# Shaping a minibinder against pyridoxal kinase

The target is pyridoxal kinase, the enzyme that phosphorylates vitamin B6, here from the insect group Neoptera. The sequence may represent only one domain. Its site combines a helical stretch, neighboring strands and several loops, with both nonpolar and polar groups on offer.

Target sequence: MSSNIQHRVLSIQSHVVHGHVGNKSAVFPMQVLGFEVDPINSVQFSNHTGYKQGFKGQVLNEKELAEVYSGLVDNDLHKLYTHLLTGYVGNPTFLREIANILKSLRAVNKKLVYGK

Starting binder, 77 residues: DSPIKIDLVDVPLPGDTTKVYLKVKRGDNPRIYEFTYDDDGVTESEVSPDDVEVQELFDKVDSEDDDDDFIVLFLNV

Predicted structure:
């Protein structure tokens, strides 16, 4: 009998073109351990913020996050997640949208695990 | 039947090295994996769940309150 349980993580974290932070560093480890991982990149930056010459890139705002998530809902893909993983969010409106997503995911999967 | 819990902590180090600790817990049986990213690529090892320094990393991210209203995790950028 198959014991394959599909564990699928919605991972809302940063992305960098060069380096390893957020989704860029977390997706591969989770895949190695057998999780399916669907990343939403809360930012797309050239590099991490600690470089002397800084960074360039784009930040996903709360409306854009909601739009991406609504696409998952419209296609019933939100029902596939067993885990939500998020990074630190200092923006209250973005954080509120993450909380809305968590509530939506748990409405269709009460046992959804959220990682901090 | 129990959900598998995941916690992840990344630790930036000098020289553009990053360590990622991935804790996977089934019931009361945690396992912790260390991934080290550097200029040569990525390596994986398993570390003891009883390692005090690693436990302290995960204790800093532990929050039992307000899952519905407020989620606070590190955004590494």

All structures and binding effects described here are computed, not observed in an experiment. Each step changes the template, meaning the best design so far.

## The first and second strands

Step 1 makes D1Q+I6L+V24L, and for this binder the predicted association with the target is favored over the starting template. On the binder's first strand, Ile6 lies against target Phe35 and His83, whereas Leu6 lies against target Met30 and Phe35. On the second strand, Val24 only grazes target Leu33, while the longer Leu24 reaches both that residue and target Phe35. In the binder's opening loop, Gln1 gives up the salt bridge from Asp1 to target Lys111. Better nonpolar contact may outweigh that loss, but no single change can be credited. All three enter the template.

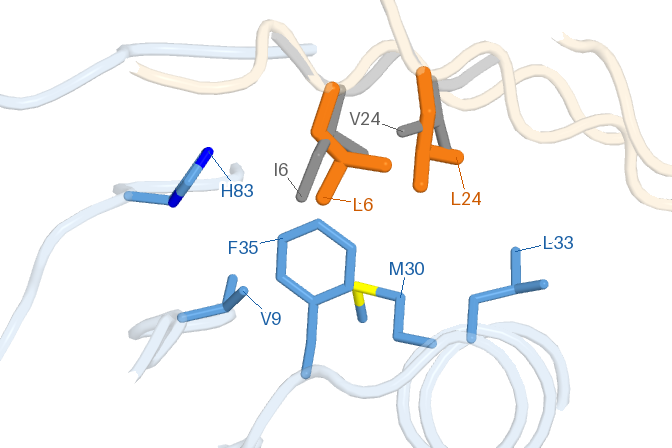
I6L and V24L near target Met30, Leu33, Phe35 and His83, with old side chains in gray, new ones in orange and target residues in blue. The close-ups each come from a single predicted structure, whose polar contacts are dashed; the text goes by what most predictions agree on, which may be fewer bonds.

With L8V in place in step 2, the target is predicted to be engaged better than by the template. Binder Leu8, on the first strand, rests on target Ala26. Val8 instead meets target Leu85 and forms a backbone-to-backbone hydrogen bond with target Lys116, although binder Leu24 loses target Leu33. Valine branches close to the backbone and suits extended strands, which may help this one settle against the target. Val8 is kept.

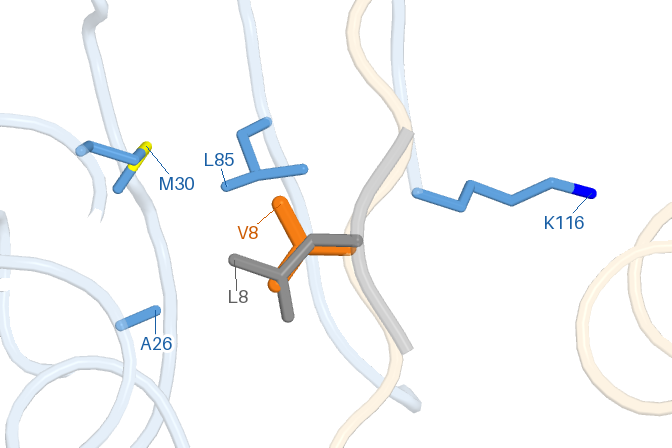
L8V among target Ala26, Met30, Leu85 and Lys116.

Carrying D10Q in step 3, the binder is expected to bind like the template. Its first-strand Asp10 hydrogen-bonds to the backbone of target Gly22. Gln10 keeps that bond, rests against the glycine and adds a bond to target Ser25 as the pose shifts. An extra hydrogen bond need not pay, since polar groups give up water to make it. Asp10 stays.

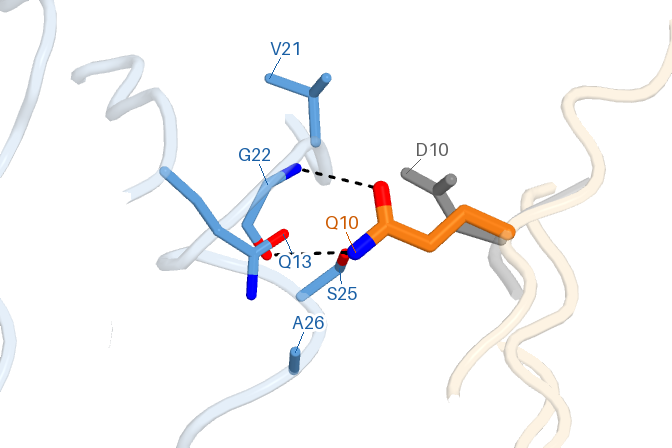
D10Q beside target Val21, Gly22 and Ser25.

## The sheet and its flanking loops

If I4K+Y37G is made, as in step 4, the binder is predicted to bind far worse. In the template, loop residue Ile4 touches target His7 and has a backbone hydrogen bond to target His83. Binder Tyr37, on the third strand, nestles against target His20, Ser25 and Pro29 and hydrogen-bonds to that serine's backbone. The variant cannot be placed reliably, so its contacts are unknown. Either the added charge or the missing ring could be responsible, and both changes are dropped.

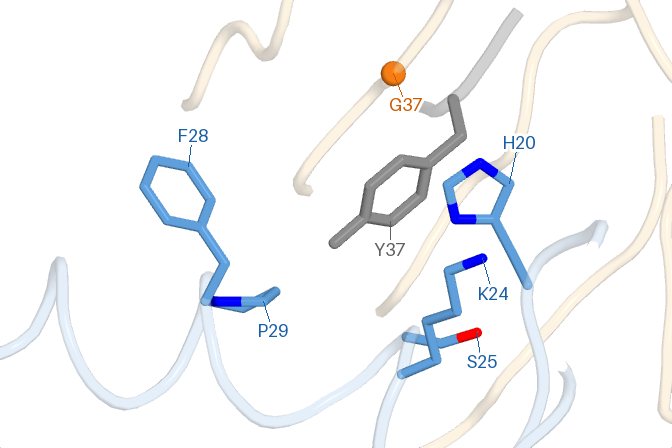
Y37G with target His20, Ser25, Phe28 and Pro29.

In step 5, the binder with E44H+D68T roughly matches the template in computed binding. On its fourth strand, Glu44 skims target Val32 and Leu33, and His44 skims only the valine. Binder loop position 68 makes no lasting contact as either residue. Both appear peripheral here, and the template stands.

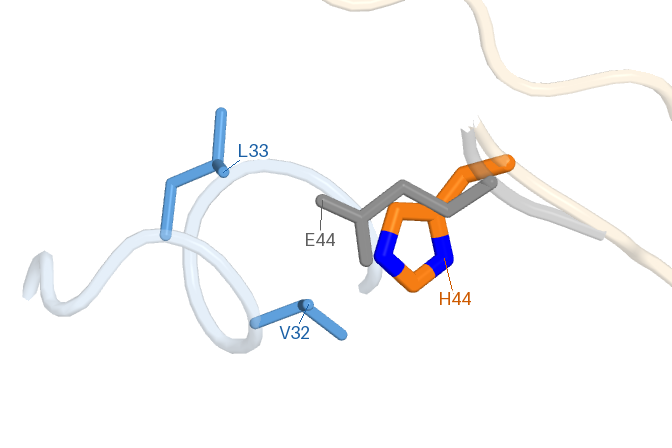
E44H next to target Val32 and Leu33.

For the binder carrying Y37E in step 6, the modelled association is strongly disfavored relative to the template. No dependable pose emerges. This time the loss belongs to binder position 37 alone: a flexible, charged glutamate probably cannot replace the broad ring lying on target His20, Ser25 and Pro29. Tyr37 stays.

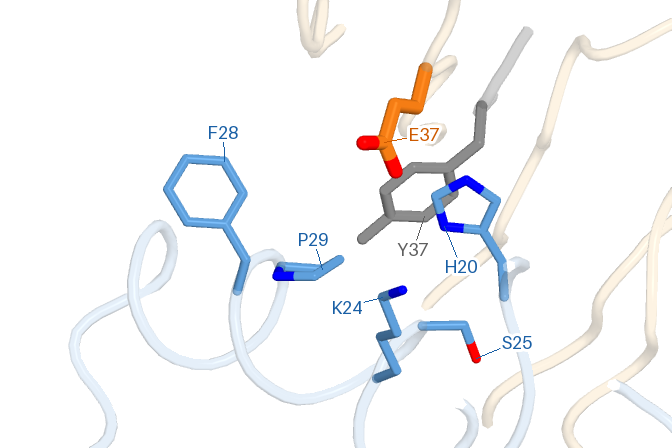
Y37E facing target His20, Lys24, Ser25 and Pro29.

With L6F+D10E+Y37S in place in step 7, predicted engagement is far worse than the template's. The changes affect binder Leu6, seated on target Met30, Phe35 and His83, binder Asp10, bonded to target Gly22, and the third-strand tyrosine. The new arrangement is too uncertain to read. Losing the ring could suffice, so the step says little about the other two changes. None is kept.

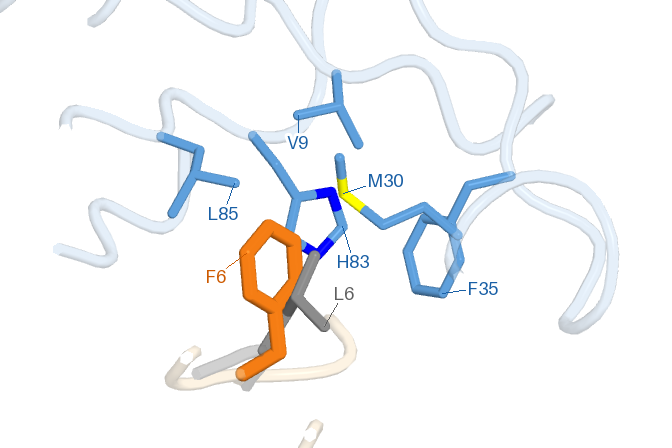
L6F surrounded by target Val9, Met30, Phe35, His83 and Leu85.

Carrying D68E+F70Y in step 8, the binder is computed to bind much like the template. In a shifted pose, its loop residue Glu68 reaches target Leu102, where Asp68 has no stable partner. Binder Tyr70 loses the faint touch of Phe70 on target Leu95. These small differences may cancel, and neither change is adopted.

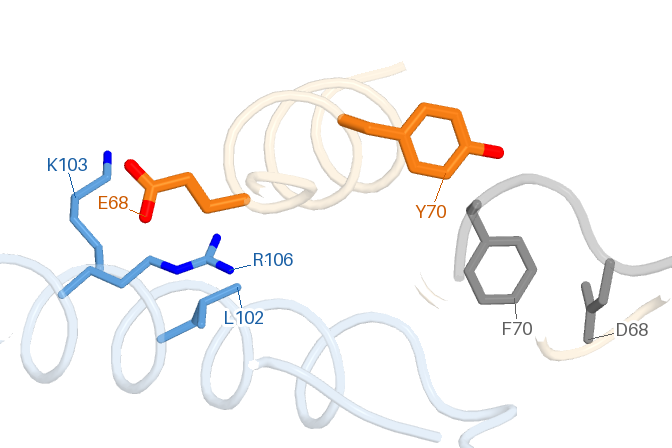
D68E and F70Y near target Leu102, Lys103 and Arg106, with the old binder laid onto the new pose.

Step 9 makes I4T+L75I, and the binder is then expected to bind far worse. It takes a different pose, in which Thr4 holds neither target His7 nor His83. Binder loop position 75 lacks a steady contact before and after. That points toward the smaller, more polar threonine as the cause, without isolating it. The template is unchanged.

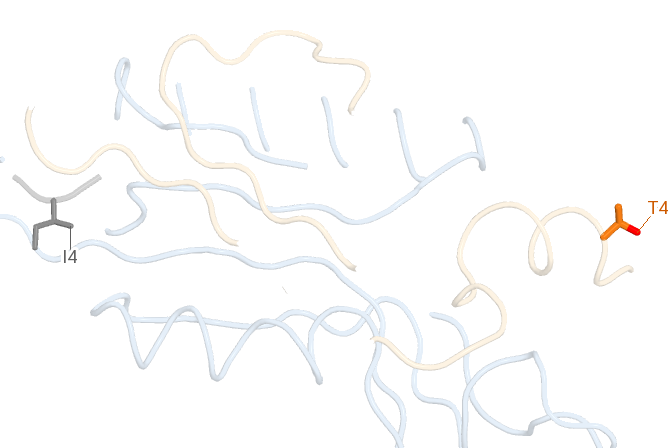
I4T with the old binder laid onto the new pose and no target residue close enough to draw.

In step 10, the binder with F35I+I71Y falls far short of the template in predicted binding. Binder Phe35, on the third strand, spans target Pro29, Val32 and Leu33, but Ile35 retains only the proline. Binder Val42 also loses target Phe28, while loop position 71 has no persistent contact with either side chain. Reduced coverage of the target helix is a plausible cause, despite contacts gained elsewhere. Both changes are discarded.

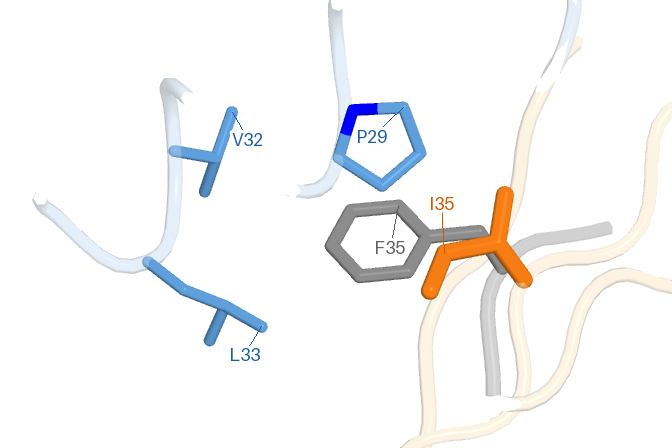
F35I against target Pro29, Val32 and Leu33.

For the binder carrying I4L+F70Q in step 11, the computed association is favored over the template. Binder Leu4 preserves the contact with target His7 and the backbone bond to target His83, and additionally reaches target Phe35. In the binder's tail loop, Phe70 only brushes target Leu95, whereas Gln70 hydrogen-bonds to target Lys116. Either the reshaped nonpolar contact or the new polar one may help, and both changes carry forward.

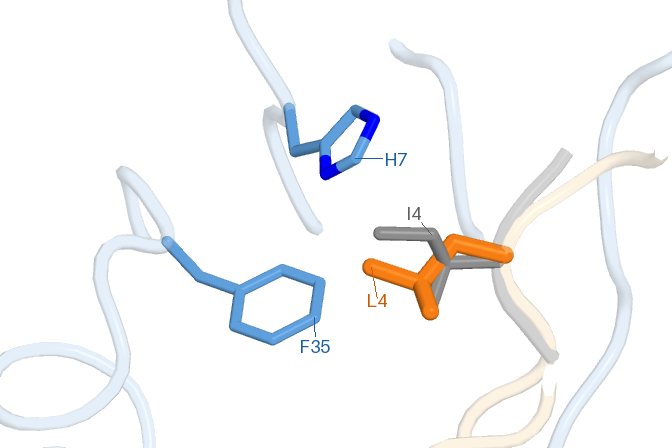
I4L beside target His7 and Phe35.

With Y37D in place in step 12, the target is predicted to be engaged far worse than by the template. As with glutamate, the binder finds no trustworthy placement. Aspartate offers neither the ring that covers target His20 and Pro29 nor a hydroxyl to donate to the backbone of target Ser25, which likely explains the loss. It is rejected.

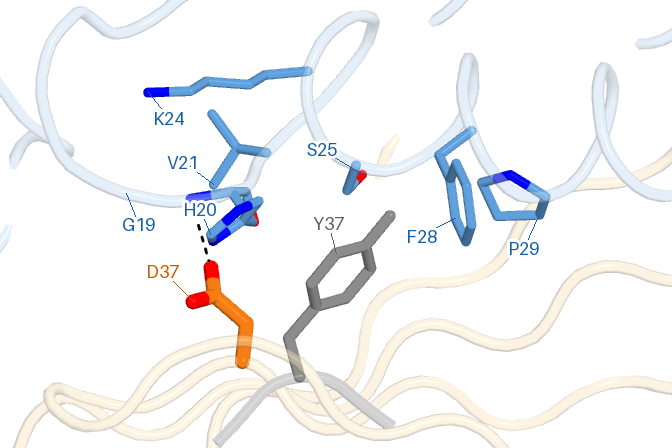
Y37D near target His20, Lys24, Ser25 and Pro29.

Carrying F74L in step 13, the binder is expected to bind about as well as the template. Its loop residue Phe74 contacts target Tyr88 and Leu95, and Leu74 keeps only the latter. The pose shifts, and a salt bridge that binder Asp68 makes to target Arg106 in this template disappears. These tail contacts seem dispensable, but with no gain, Phe74 remains.

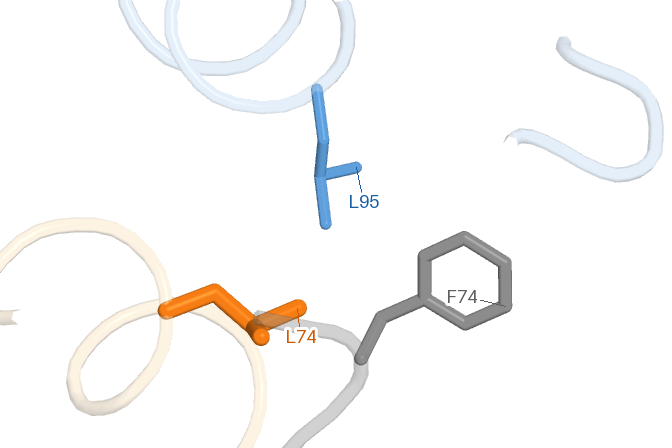
F74L by target Leu95, with the old binder laid onto the new pose.

If L24V+Y37T is made, as in step 14, modelled binding becomes far worse. Binder Val24 only grazes target Leu33 and Phe35, where Leu24 sits against the latter. Binder Thr37 keeps target His20 but loses target Ser25 and Pro29, along with the hydrogen bond. Both side chains appear too short, though their shares cannot be separated. Neither is kept.

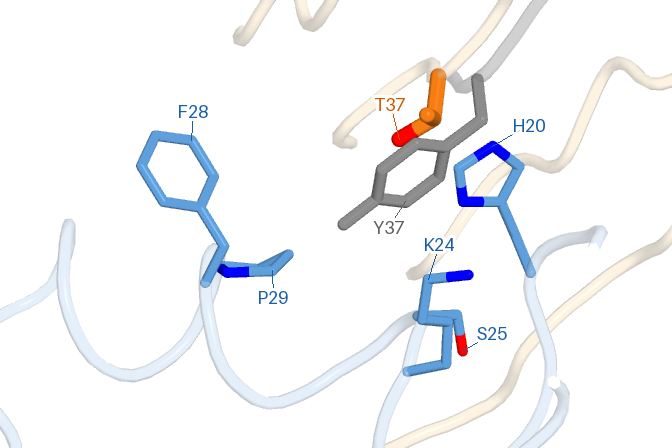
Y37T with target His20, Ser25, Phe28 and Pro29.

## The binder helix and the ends of the first strand

In step 15, the binder with P12L+V61Q is predicted to outbind the template. Its first-strand Pro12 has no regular partner, whereas Leu12 reaches target His48. On the binder helix, Val61 scarcely meets target Lys116, but the longer, polar Gln61 lies against it and hydrogen-bonds to its backbone. The pose shifts: binder Thr18 gains a bond to the backbone of target His20, while binder Asp68 and Ile71 lose contacts. Either change could drive the gain, and both join the template.

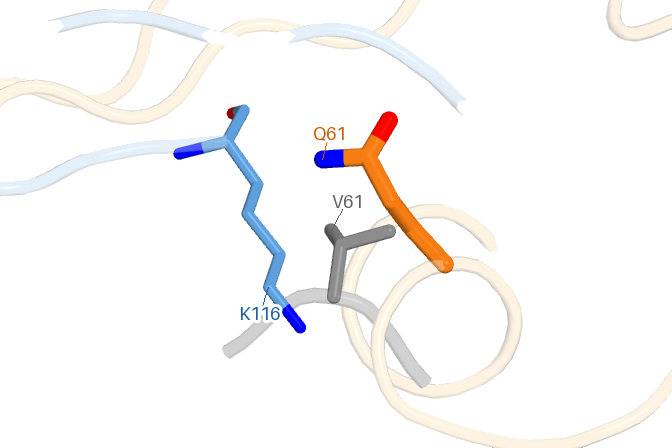
V61Q at target Lys116, with the old binder laid onto the new pose.

For the binder carrying L4M+L12F in step 16, the predicted association is disfavored relative to the template. Binder Met4 retains target His7 and the bond to target His83 but loses target Phe35. Binder Phe12 rests on target Val21 instead of His48. Both replacements are nonpolar, so the problem is probably shape. The leucines stay.

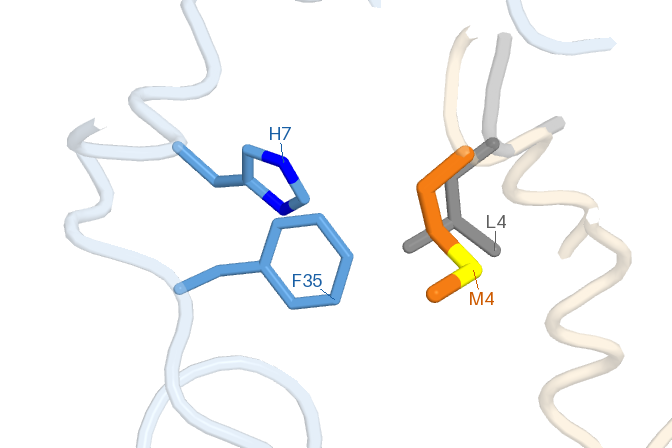
L4M next to target His7 and Phe35.

With D7T+L12F in place in step 17, computed engagement is worse than the template's. On the binder's first strand, Asp7 hydrogen-bonds to the backbone of target Lys116, which Thr7 hardly reaches. Binder Phe12 again trades target His48 for Val21. As the pose shifts, binder Asp10 loses its bond to target Ser25, and binder Gln61 its bond to target Lys116. Phe12 is common to this setback and the previous one but is never tested alone. Neither change is kept.

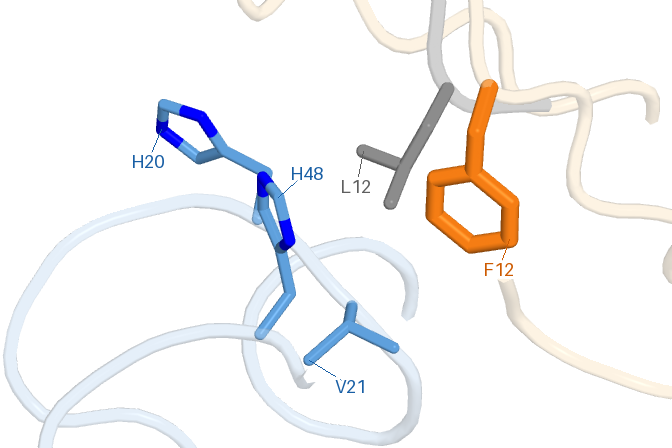
L12F among target His20, Val21 and His48.

## The interface as a whole

The best design is the template from step 15. It carries D1Q+I4L+I6L+L8V+P12L+V24L+V61Q+F70Q and is predicted to bind far better than the start, with a confidently modelled interface.

Final binder: QSPLKLDVVDVLLPGDTTKVYLKLKRGDNPRIYEFTYDDDGVTESEVSPDDVEVQELFDKQDSEDDDDDQIVLFLNV

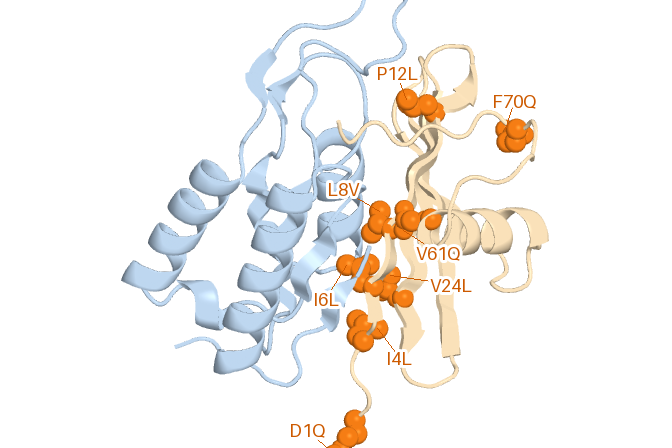
The whole final complex, with the target in pale blue, the binder in pale orange and side chains that differ from the start as orange spheres.

The predictions favor a nonpolar sheet face with aromatic residues over the target helix. The clearest preference is for binder Tyr37 against target His20, Ser25 and Pro29, followed less certainly by binder Phe35 on target Pro29 and Val32. Binder leucines at 4, 6, 22 and 24 cover the patch around target Met30, Leu33 and Phe35. Valine is favored over leucine at binder position 8, and Leu12 extends the interface to target His48.

Around this face, the favored design hydrogen-bonds to the target backbone: binder Asp7, Val8 and Gln61 to target Lys116, binder Asp10 to target Gly22, and binder Thr18 to target His20. Binder positions 44, 68 and 74 appear more tolerant.

The predictions argue against acidic or small residues at binder position 37. On the weaker evidence of combined changes, they also disfavor polar residues or methionine at 4, threonine at 7, phenylalanine at 12 and isoleucine at 35.